# Editing a nanobody against an Smr domain-containing protein

The target is an Smr domain-containing protein from the Terrabacteria group, and the sequence shown may be just one domain of it.

Target sequence: MRKLIDPFTVMLPHIDLHGETTMTIEYLIDSFIRDNIKLENAKVVIIHGKGSGALKNKTHEILKHNRNVSKYYIDSLNDGQTIVEINLTKL

The site spans helical residues T24, Y27, L28, S31, F32 and D35, strand residues H14, I15 and D16, and loop residues H18, G19, E20 and M23. The binder is a nanobody of 117 residues, numbered sequentially along the chain rather than by an antibody scheme.

Starting binder: QVQLQESGGGLVQAGGSLRLSCAASGSISSLGRLGWYRQAPGKQRELVAVILDGITLYADSVKGRFTISRDNAKNTVYLQMDSLRPEDTAVYYCNAGENIYFTDRYWGQGTQVTVSS

Every structure and binding outcome here is computed, not measured. Each step edits the parent sequence, meaning the best design so far, and is compared with it. Edited positions always belong to the binder.

## Step 1: I55W, Y58K and Y101N

Were the binder to take on I to W at position 55, Y to K at position 58 and Y to N at position 101, the predicted result would be a large loss of binding. No reliable pose emerges. In the parent, I55 lies against target Y27 and Y58 grazes target M23. Y101, in CDR3, packs against target I15, S31 and F32 and hydrogen-bonds to D35 and the backbone of S31 and F32. Asparagine probably cannot span all this, although the three edits share the outcome.

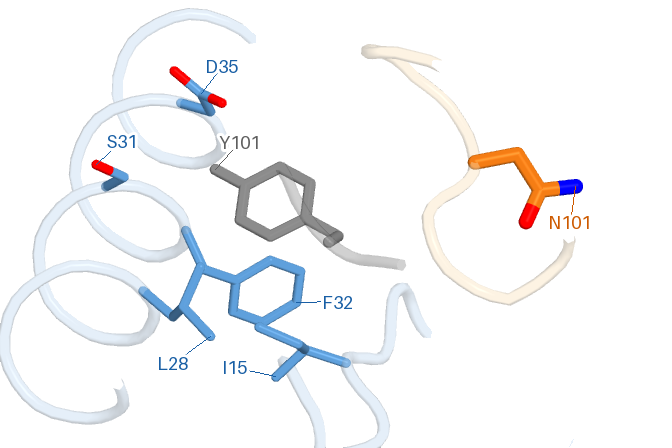
Y to N at position 101, overlaid on the parent's pose near target I15, S31, F32 and D35, with the old side chain gray, the new one orange and target residues blue. Throughout, dashed lines are the polar contacts of just the one model drawn; only those that persist from model to model count as bonds in the text.

## Step 2: V50N, I55F and L57E

Combining V to N at position 50, I to F at position 55 and L to E at position 57 likely disfavors complex formation strongly. The complex cannot be modelled with confidence. These CDR2 residues face the target helix: V50 brushes T24, I55 meets Y27 and L57 rests on T24. Burying polar or charged groups there may be costly, but no single edit can be blamed.

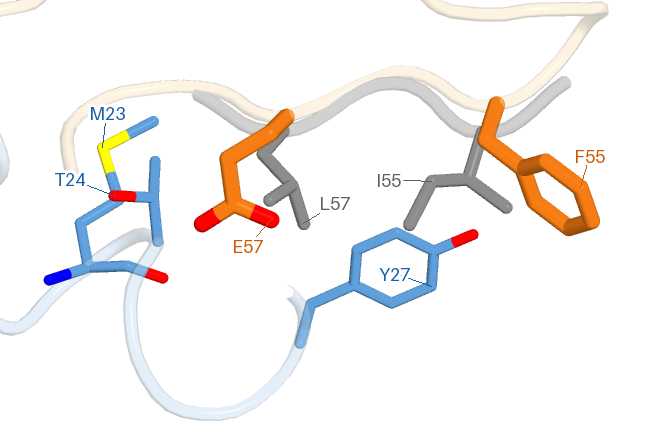
L to E at position 57 and I to F at position 55, overlaid on the parent's pose beside target M23, T24 and Y27.

## Step 3: L52G

For L to G at position 52, the prediction is that binding worsens sharply. The binder has no dependable placement. L52, in CDR2, packs against the ring of target Y27. Glycine removes the side chain and makes the loop more flexible, and either effect could explain the loss.

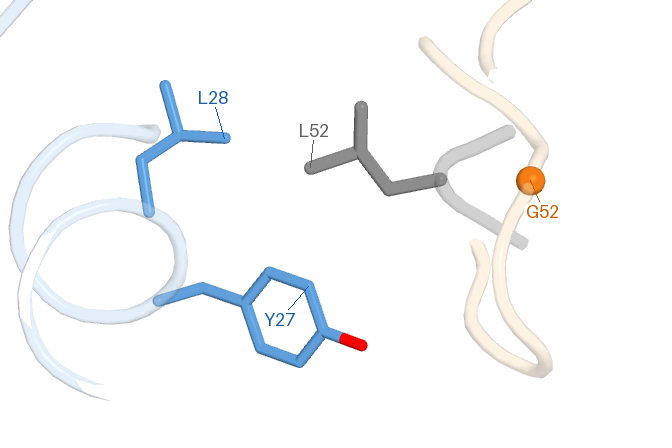
L to G at position 52, overlaid on the parent's pose beside target Y27 and L28.

## Step 4: R33I, Y58F and Y101F

After R to I at position 33, Y to F at position 58 and Y to F at position 101, the binder is expected to show a large loss in affinity relative to the parent sequence. Its pose becomes uncertain. Isoleucine cannot keep the salt bridge from R33, in CDR1, to target E20. Phenylalanine retains a ring at 101 but lacks the hydroxyl for side-chain hydrogen bonds. Either loss could matter, and the edit at 58, next to target M23, is not isolated.

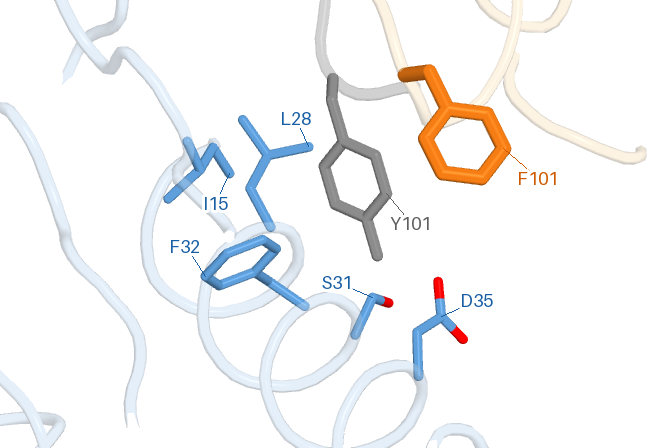
Y to F at position 101, overlaid on the parent's pose near target I15, S31, F32 and D35.

## Step 5: V50R

Incorporating V to R at position 50 is predicted to reduce affinity greatly. No trustworthy complex forms in the model. V50 makes only glancing contact with target T24, yet a light contact need not mean spare room. A long, charged side chain may crowd the neighboring residues.

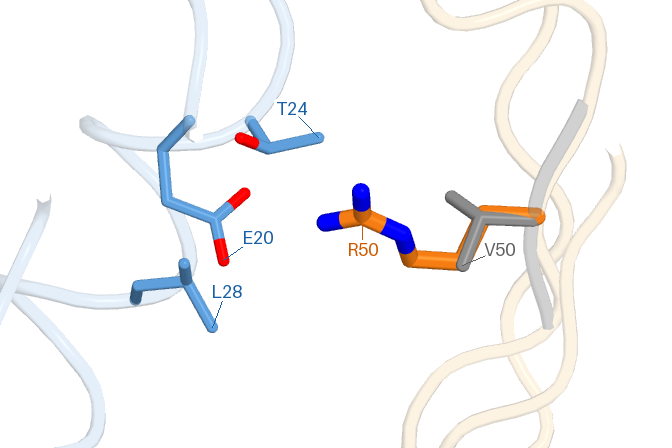
V to R at position 50, overlaid on the parent's pose near target E20, T24 and L28.

## Step 6: L52H, L57M and Y58E

With L to H at position 52, L to M at position 57 and Y to E at position 58, the computed result is a large loss of binding. The pose is unresolved. The parent's leucines cover target Y27 and T24, while Y58 skims target M23. Histidine and glutamate make this face more polar, which may suit it poorly, though their effects cannot be separated from methionine's.

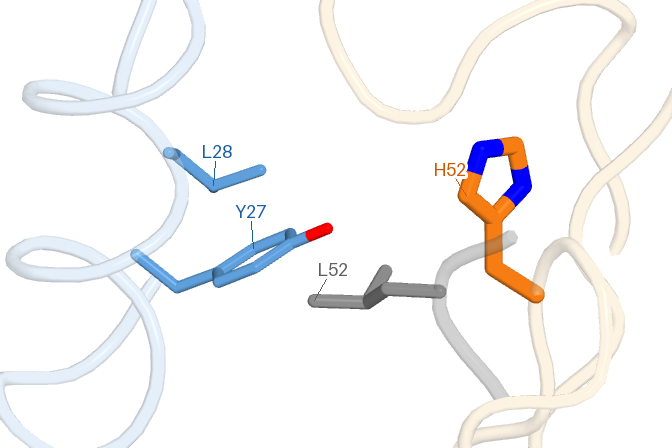
L to H at position 52, overlaid on the parent's pose beside target Y27 and L28.

## Step 7: D53R

The edit D to R at position 53 likely favors complex formation. D53, in CDR2, has no steady contact with the target. R53 forms a salt bridge with target D35 and a hydrogen bond to target S31, and binder Y101 now packs against D35 as well. Replacing a negative charge with a long, positive side chain near an acidic residue plausibly explains the gain. R53 joins the parent sequence.

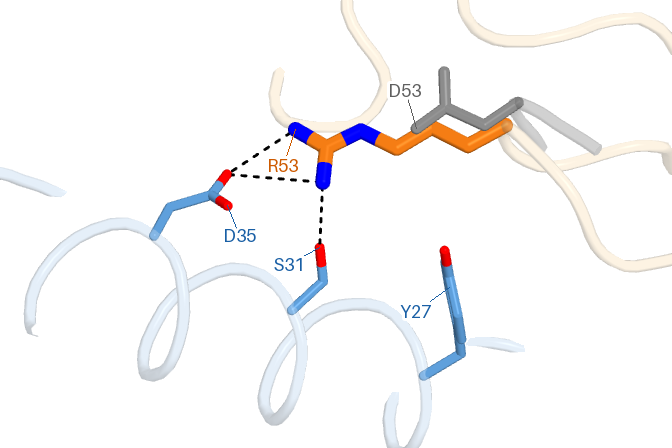
D to R at position 53, with target Y27, S31 and D35.

## Step 8: I100Y

Next comes I to Y at position 100, and modelled binding worsens greatly. The variant finds no convincing pose. In the parent, I100 of CDR3 packs against target L28, a close pairing of aliphatic side chains. Tyrosine's larger, flat ring probably does not fit that space.

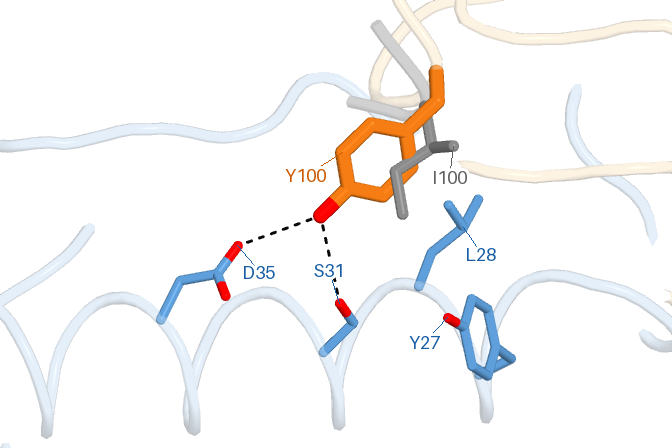
I to Y at position 100, with target Y27, L28, S31 and D35.

## Step 9: R33N

After R to N at position 33, predicted affinity falls far below that of the parent sequence. The binder can no longer be placed reliably. Asparagine is short and neutral, so it cannot reproduce the salt bridge to target E20. This single edit suggests that polarity is not enough and that arginine's charge or reach matters.

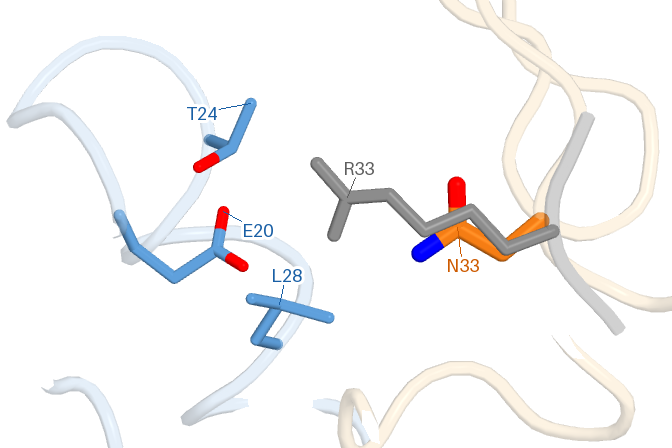
R to N at position 33, with target E20, T24 and L28.

## Step 10: L57W, I100Q and Y101F

Incorporating L to W at position 57, I to Q at position 100 and Y to F at position 101 is expected to reduce affinity severely. No clear binding mode remains. The edits add bulk where L57 meets target T24, put an amide where I100 meets target L28, and remove the hydroxyl from Y101, which hydrogen-bonds to target S31 and D35. Any of these could contribute.

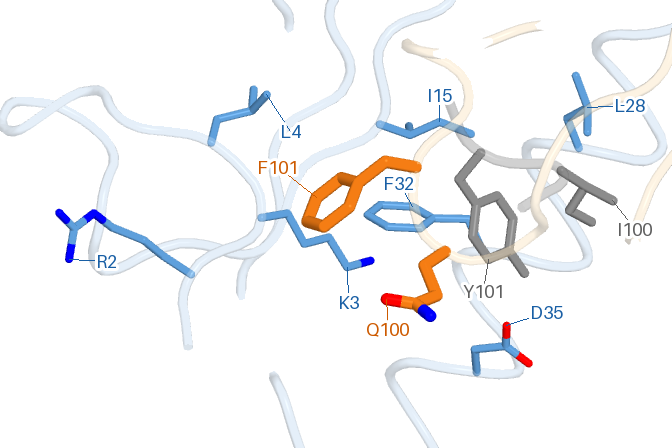
Y to F at position 101 and I to Q at position 100, overlaid on the parent's pose near target I15, L28, F32 and D35.

## Step 11: R53W, L57M and R105T

Were the binder to take on R to W at position 53, L to M at position 57 and R to T at position 105, predicted binding would drop steeply. The modelled arrangement is unreliable. Two salt bridges lose their arginines: R53 to target D35, and R105, in CDR3, to target E20. That is a plausible cause, though the packing on target T24 may change too.

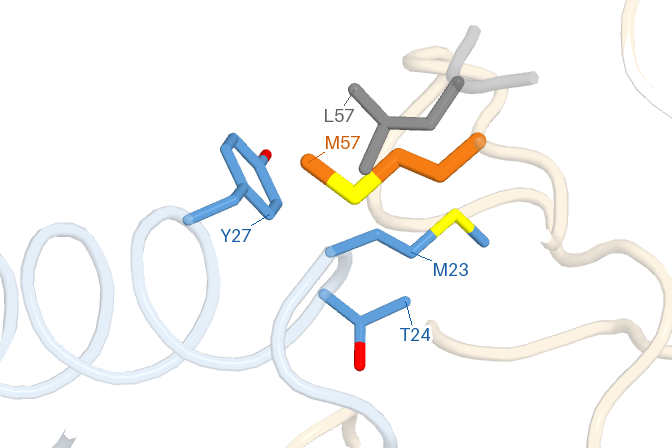
L to M at position 57, with target M23, T24 and Y27.

## Step 12: I55W

On its own, I to W at position 55 likely disfavors complex formation. The pose survives. W55 packs against target Y27, as isoleucine does, and adds a hydrogen bond to it, while binder L52 gains a backbone hydrogen bond to the same residue. The contacts do not explain the loss: more interactions need not make a better design.

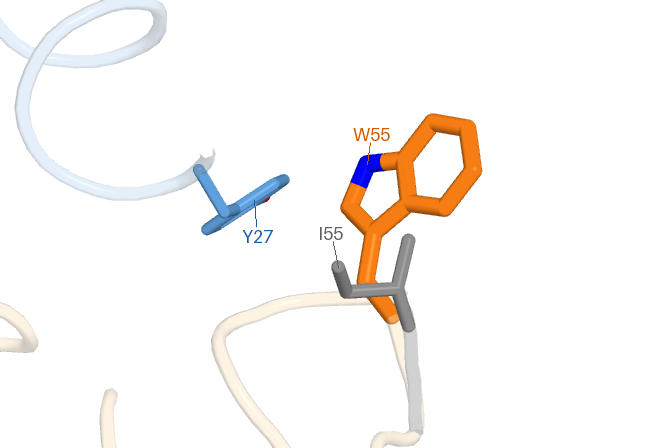
I to W at position 55, with target Y27.

## Step 13: I55V, Y58W and Y101W

For I to V at position 55, Y to W at position 58 and Y to W at position 101, the prediction is that binding worsens markedly. No pose is well supported. Valine offers target Y27 less surface, and tryptophan adds bulk near target M23. At 101, an indole probably cannot match tyrosine's hydrogen-bond geometry, though that edit is not tested alone.

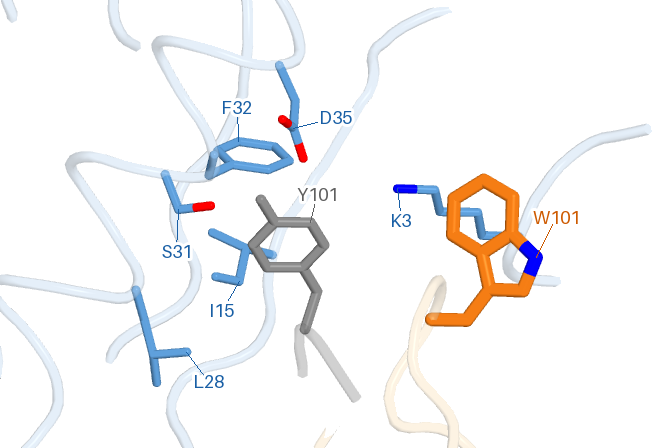
Y to W at position 101, overlaid on the parent's pose near target I15, S31, F32 and D35.

## Step 14: I100V

After I to V at position 100, the binder is expected to lose affinity relative to the parent sequence. V100 still packs against target L28, but with one less carbon it presumably fills the space less well. Since the larger tyrosine fares worse still, this position appears sensitive to size and shape.

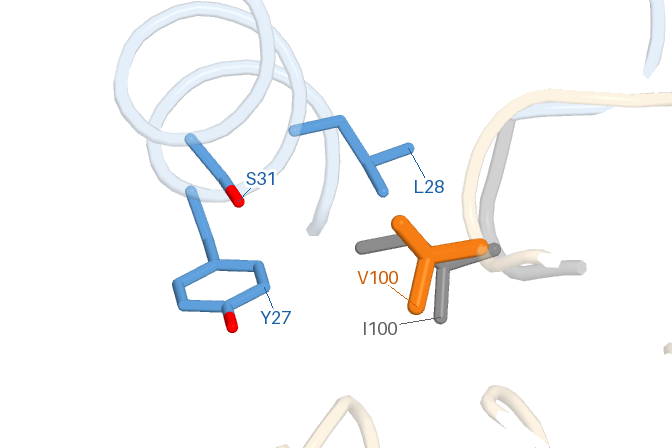
I to V at position 100, with target Y27, L28 and S31.

## Step 15: R33G, L52H and Y101L

Incorporating R to G at position 33, L to H at position 52 and Y to L at position 101 is predicted to reduce affinity drastically. The binder's placement is left in doubt. Glycine cannot pair with target E20, and leucine lacks Y101's ring and hydroxyl. Histidine replaces a leucine that by now packs against target T24, Y27 and L28. The damage cannot be apportioned.

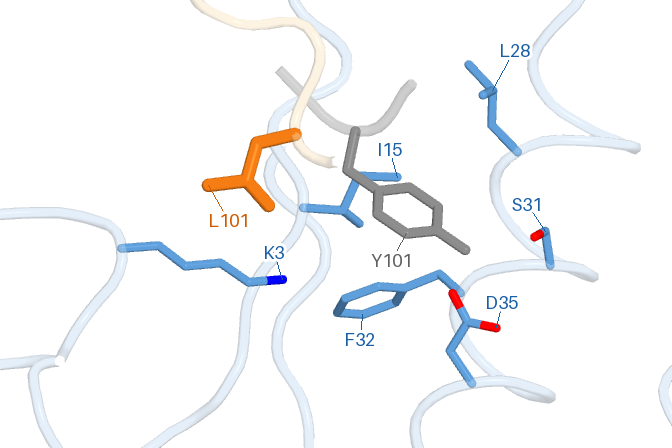
Y to L at position 101, overlaid on the parent's pose near target I15, S31, F32 and D35.

## Step 16: I55T, T56I and T103N

With I to T at position 55, T to I at position 56 and T to N at position 103, the computed result is an improvement in binding. T55 keeps the packing on target Y27 and adds a hydrogen bond, although tryptophan does the same without benefit. Position 56 makes no steady target contact before or after. In CDR3, N103 packs against target D16 and H18, which threonine only grazes, and binder F102 now rests on target H14. Closer contact with this polar patch may help, but the credit is shared. All three edits are carried forward.

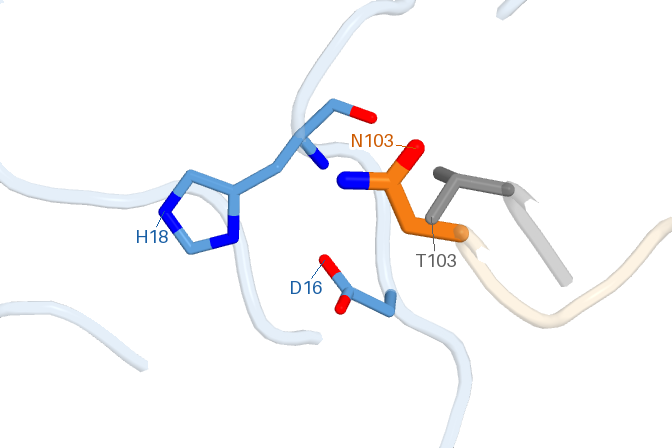
T to N at position 103, with target D16 and H18.

## Step 17: G32E, F102T and N103R

Together, G to E at position 32, F to T at position 102 and N to R at position 103 likely favor complex formation. Neither residue at 32, in CDR1, touches the target steadily. T102 gives up the packing on target H14 and only brushes target D16. R103 keeps the packing on D16 and H18 while adding a salt bridge to D16 and a hydrogen bond to H18. That charge pairing is an attractive explanation, though no variant isolates it. All three edits are kept.

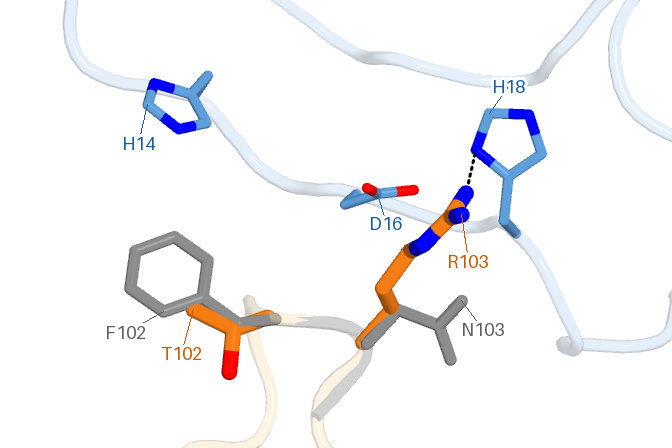
N to R at position 103 and F to T at position 102, with target H14, D16 and H18.

## The final design

The best design comes from step 17. It differs from the start by E32, R53, T55, I56, T102 and R103, has a confidently modelled interface, and is predicted to bind far better.

Final binder: QVQLQESGGGLVQAGGSLRLSCAASGSISSLERLGWYRQAPGKQRELVAVILRGTILYADSVKGRFTISRDNAKNTVYLQMDSLRPEDTAVYYCNAGENIYTRDRYWGQGTQVTVSS

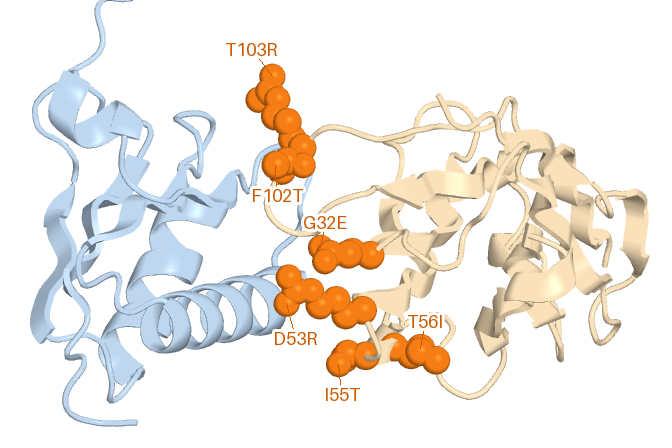
The whole final complex, with the target pale blue, the binder pale orange and the side chains that differ from the start as orange spheres.

## What this target wants from a binder

The predictions favor arginines facing the target's acidic residues: binder R33 and R105 at E20, R53 at D35, and R103 at D16. Single edits support positions 33 and 53, while the evidence for 103 and 105 comes from combinations.

They also favor well-fitted aliphatic packing. Binder L52 covers target T24, Y27 and L28, I100 meets L28, L57 meets T24, and framework L47, never edited, meets M23. Threonine is accommodated at 55, against target Y27.

Binder Y101 combines packing on target I15, S31, F32 and D35 with hydrogen bonds, including a backbone-to-backbone bond with D16 in the final model. Every design that replaces it fares far worse, though always alongside other edits, so tyrosine is the prudent choice.

The predictions argue against arginine at 50, glycine at 52, tryptophan at 55, asparagine at 33, and either tyrosine or valine at 100. Overall, they favor preserving the nonpolar fit against the helix while adding positive charge within reach of the target's acidic side chains.